Scientist: This site on a DUF7344 domain-containing protein mixes aromatic and aliphatic side chains with charged ones. How can a small helical binder cover the oily surface while accommodating the charges?

The target is MSRPSFDDIFDLLSVERRRYAIHYLSKVPDGVATLDDLSEQVAAWETDTAVADVPDDFRRRVEASLHHTHLPRLADANVIDYDARSESVRYYGQPVLEEYAEHVAAMELPDQ

The starting 67-residue minibinder is MSFEEAKREMLEALREVMPEEDAVLALFMVLYVLRTGDLESVLRHLRRQGVEPPEAFEEVGRRYLAQ

Colleague: Its second helix lies against the target's F6, F10, L13, Y100 and H103, while its third helps cover F6 and reaches D7. Every structure here, and every gain, loss or neutral effect, is computed rather than measured.

Scientist: What happens in the first trial, with L25P/F28L/Y32F in helix 2?

Colleague: It is predicted to impair binding. P25 loses the target's L13 and S14, and L28 loses F6, I9 and V96, while F32 still meets F6. Reduced nonpolar coverage and proline's strain on a helix could both contribute.

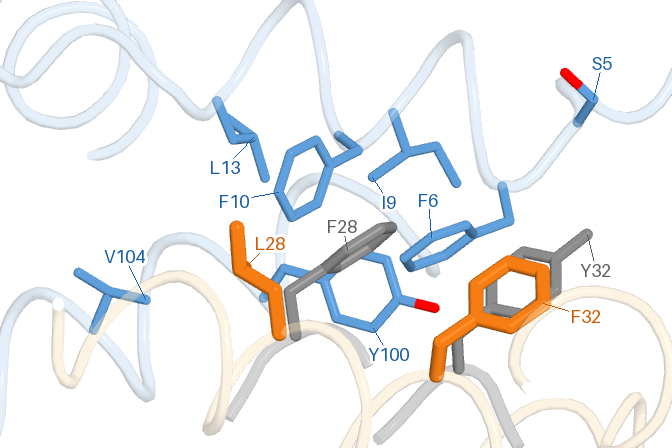
F28L and Y32F near the target's F6, F10 and Y100, with old side chains gray, new ones orange and target residues blue. Dashes in these pictures mark polar contacts in a single prediction; only those that persist from model to model count as bonds in the text.

Scientist: And H45F, in helix 3?

Colleague: Predicted binding stays about the same. Phenylalanine keeps histidine's contacts with the target's F6 and F10 but cannot hydrogen-bond to D7. A more hydrophobic ring may offset that loss.

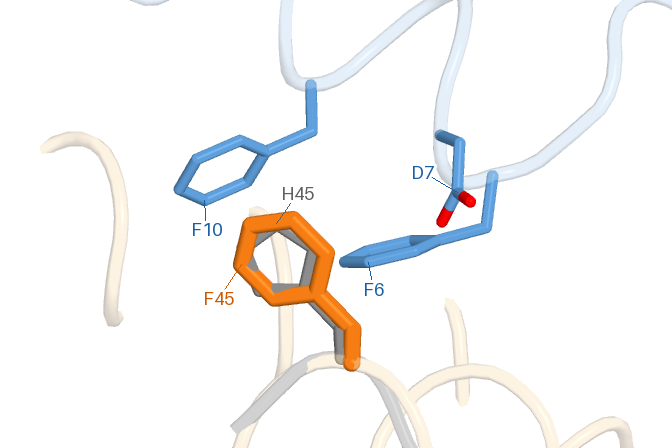
H45F beside the target's F6, D7 and F10.

Scientist: What about V24A/L25F/Q67R?

Colleague: Expected affinity drops sharply, and no reliable bound arrangement emerges. Alanine shortens a side chain that met the target's R19, Y100 and E108, and phenylalanine adds bulk next door. Terminal Q67 had no stable target contact, but the three effects cannot be separated.

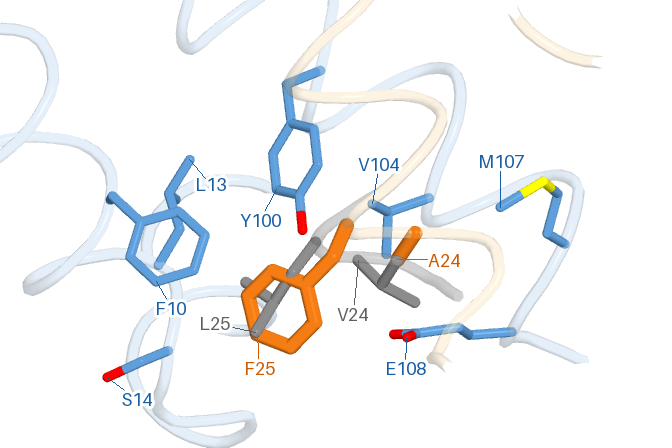
V24A and L25F near the target's F10, L13, Y100 and E108.

Scientist: How does V24P/L31E/H45F fare?

Colleague: It is predicted to impair binding severely, leaving the binder's placement uncertain. H45F was tolerated alone, so suspicion falls on the others. Proline may distort helix 2, and glutamate puts a negative charge where leucine touched the target's E99, Y100 and H103.

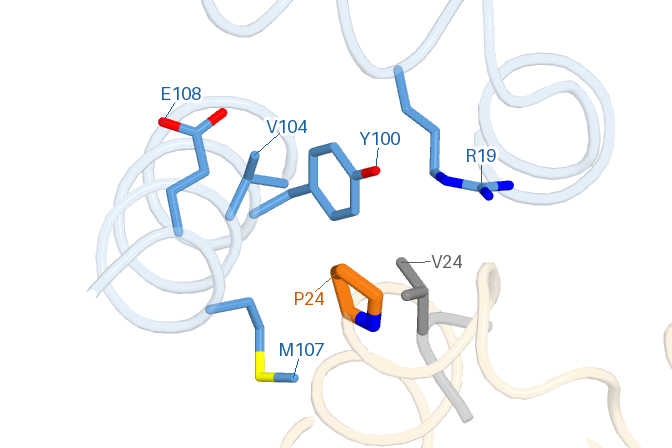
V24P with the target's R19, Y100 and E108.

Scientist: Take L25N by itself.

Colleague: That is expected to reduce affinity. Asparagine retains the target's F10 but loses L13 and S14, and the backbone hydrogen bond from binder V24 to target Y100 disappears. A polar amide seems a poor replacement for leucine on this oily patch.

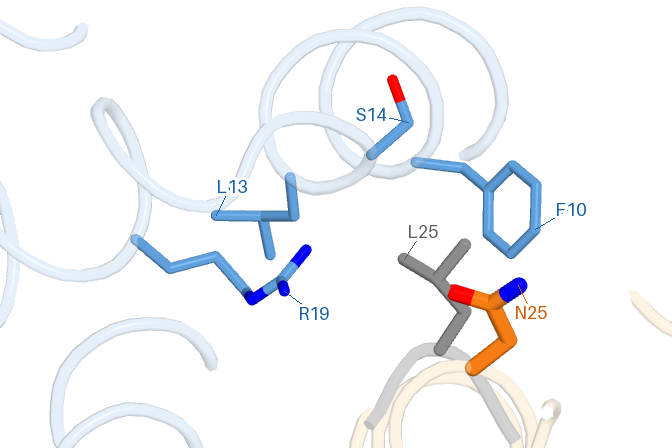
L25N beside the target's F10, L13 and S14.

Scientist: Then F28E/R35E/H45F?

Colleague: The combination is predicted to impair binding greatly, with no dependable model of the complex. The binder's F28 lay among the target's F6, I9, F10, L13, V96 and Y100, a costly place to bury a charge. R35E also replaces a salt bridge to the target's E99 with possible repulsion. Either could be responsible.

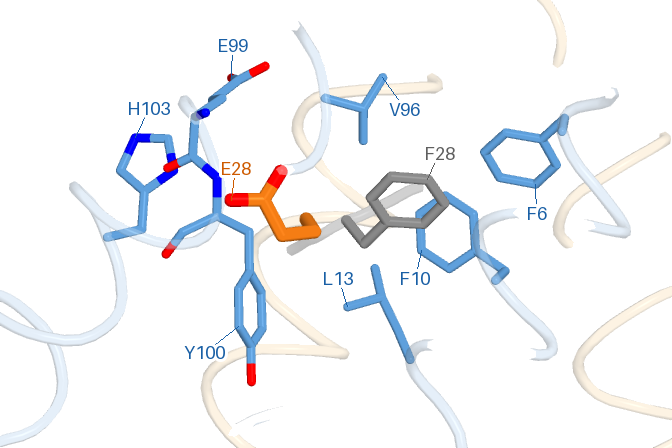
F28E among the target's F6, F10, L13, V96 and Y100.

Scientist: K7R/L25T/S41D touches all three helices. What follows?

Colleague: A large reduction in expected affinity, and the bound geometry becomes unclear. The binder's K7 hydrogen-bonded to the target's H103, and arginine might not reproduce that. Threonine has less nonpolar reach than leucine, and aspartate brings charge beside the target's F6. No single cause is established.

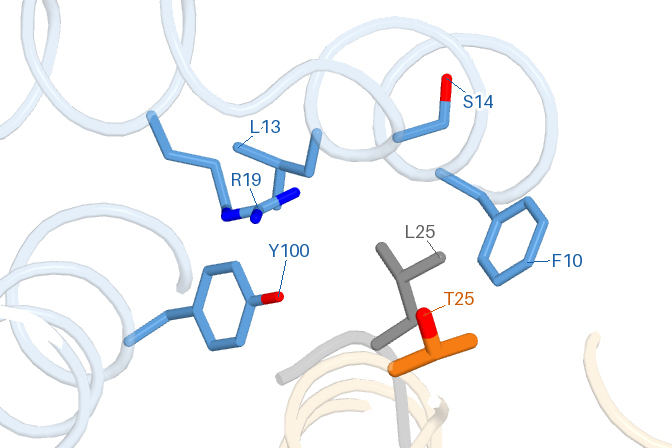
L25T near the target's F10, L13 and S14.

Scientist: Does V24I/L27A/V42F change much?

Colleague: Yes, it is predicted to impair binding markedly, and the binder has no convincing placement. Alanine probably gives up leucine's contacts with the target's H103 and M107, while the larger residues at 24 and 42 may crowd Y100 and F6. Staying hydrophobic apparently does not guarantee a fit.

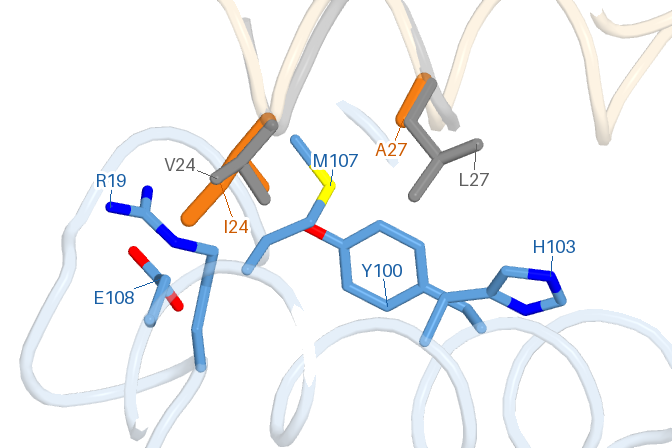
V24I and L27A, overlaid on the earlier design's pose, near the target's Y100, H103 and M107.

Scientist: What of A23V, in helix 2?

Colleague: Expected affinity is essentially unchanged. Alanine only grazed the target's M107, and valine rests against it, but that added contact brings no clear benefit.

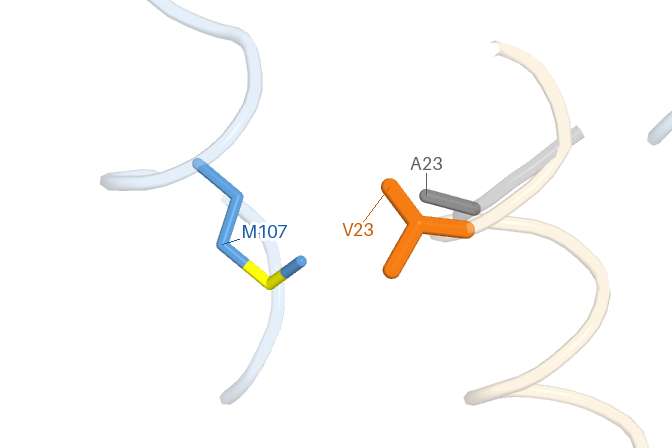
A23V next to the target's M107.

Scientist: And L25F without other substitutions?

Colleague: It is predicted to impair binding. The ring touches the target's F10 and S14 but misses L13. The binder's Y32 gains a hydrogen bond to the backbone of target F6, yet V24 and H45 lose theirs to Y100 and D7, and M29 leaves F10. The bulkier shape seems to unsettle the surrounding interface.

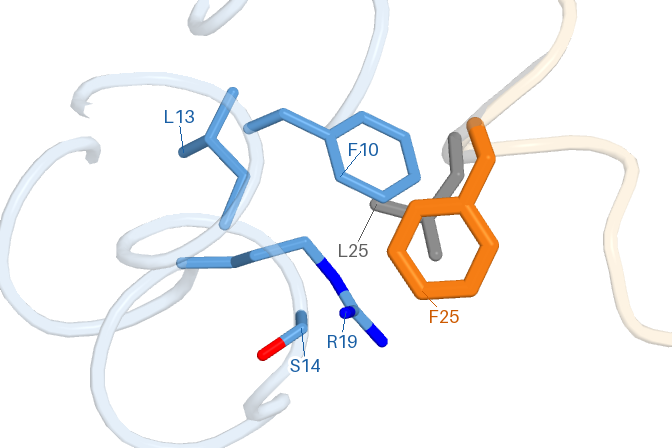
L25F against the target's F10, L13 and S14.

Scientist: Where does L25A/L27M/V42A land?

Colleague: It is expected to reduce affinity substantially, and no trustworthy complex is predicted. The alanines trim side chains that covered the target's F10, L13 and F6, plausibly leaving gaps. Methionine's own effect cannot be read from this combination.

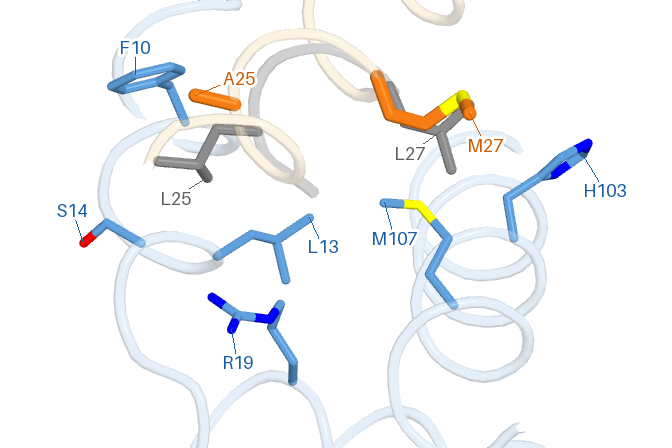
L25A and L27M near the target's F10, L13, H103 and M107.

Scientist: What does L27M/L31I/R48N do?

Colleague: It is predicted to improve binding greatly, and replaces the starting design as the current lead. M27 keeps the target's H103 and trades M107 for V104. I31 keeps E99 and H103 but leaves Y100, and the binder's K7 now nestles against H103. N48 gives up arginine's salt bridge to target D7, and V24's backbone bond to Y100 also goes, so neither looks essential. Flexible methionine and branched isoleucine may fit this helix better, though no substitution can be credited individually.

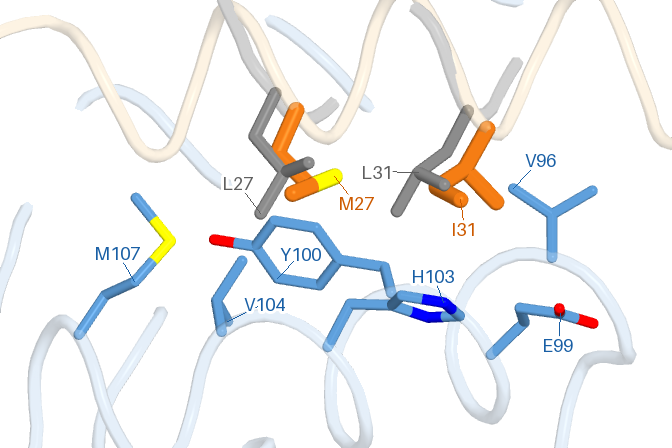
L31I and L27M beside the target's E99, H103, V104 and M107.

Scientist: Building on that, what about Y32W in helix 2?

Colleague: Tryptophan is expected to enhance affinity, and this variant becomes the current lead. In the previous lead, tyrosine contacted the target's F6 and V96. The larger indole keeps both and adds S5 and I9, probably burying more of the hydrophobic surface.

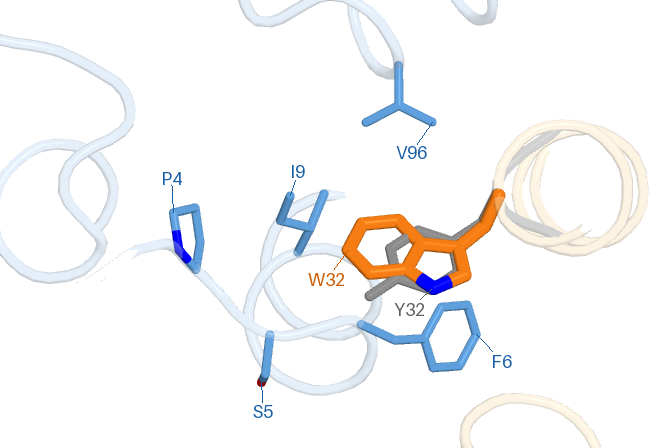
Y32W among the target's S5, F6, I9 and V96.

Scientist: Now F3Y, in helix 1?

Colleague: Against the current lead, it is predicted to impair binding. Phenylalanine brushed the target's E99 and H103, whereas tyrosine leans on E99 and hydrogen-bonds to it. The binder's K7 gains a salt bridge to E99 but stops resting against H103, and its E4 comes near E99's like charge. Binder V24 also trades R19 and V104 for Y100. These shifts may cost more than the new bonds return.

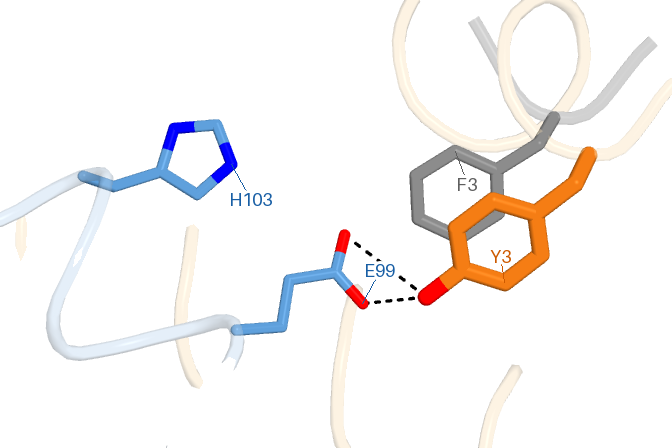
F3Y near the target's E99 and H103.

Scientist: And its neighbour, E4F?

Colleague: Predicted binding hardly changes. Glutamate and phenylalanine both merely skim the target's H103, so the ring presumably has little to bury.

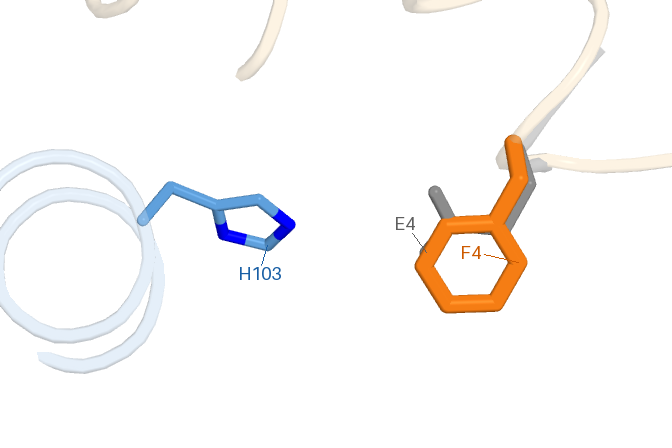
E4F near the target's H103.

Scientist: What comes of F3N/V24Y/R35K?

Colleague: The set is expected to reduce affinity steeply. N3 only grazes the target's E99, while K35 preserves the salt bridge there and adds V96. Y24 loses R19 but gains Y100 and a hydrogen bond to M107's backbone, and the binder's M27 loses V104. Tyrosine's bulk may displace helix 2, but the contacts do not clearly explain so large a loss.

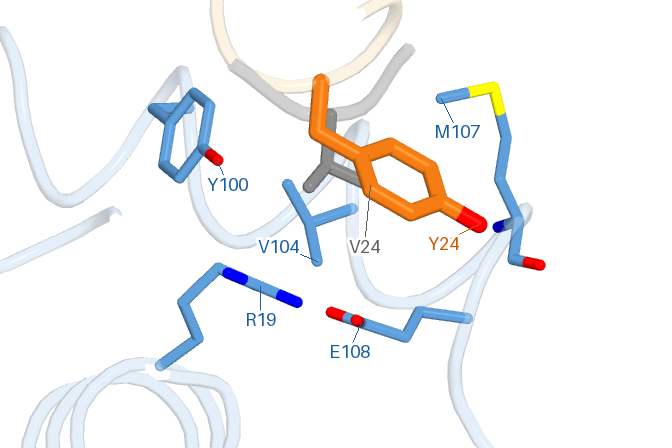
V24Y among the target's R19, Y100, V104, M107 and E108.

Scientist: Which design is best overall?

Colleague: The one carrying L27M/L31I/Y32W/R48N. It is predicted to bind far better than the start, with a confidently modelled interface.

Its sequence is MSFEEAKREMLEALREVMPEEDAVLAMFMVIWVLRTGDLESVLRHLRNQGVEPPEAFEEVGRRYLAQ

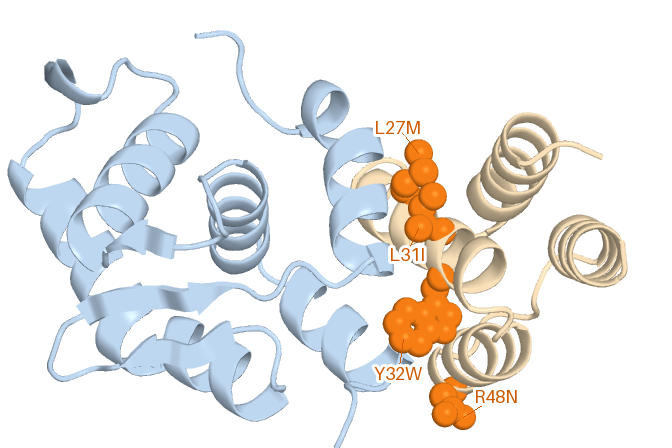
The final complex, with the target pale blue, the binder pale orange and side chains that differ from the start as orange spheres.

Scientist: So what does this target want from a binder?

Colleague: The predictions favor a closely fitted hydrophobic face on helix 2: leucine at 25 against the target's F10, L13 and S14, phenylalanine at 28 between F6, F10 and Y100, and tryptophan at 32 reaching I9 and V96. They support keeping compact V24, and M27 with I31 along the target's H103, although those positions were changed only in combinations. The binder's M29, S41, V42 and H45 help cover F6. At the edges, K7 hydrogen-bonds to the target's H103 and R35 pairs with E99, while the salt bridge to D7 appears dispensable.

The predictions argue against polar or aromatic replacements at 25 and, less specifically, against prolines, acidic residues or cavities in the binding face. An extra hydrogen bond or peripheral contact is no assurance of better predicted binding, especially when it disturbs the fit elsewhere.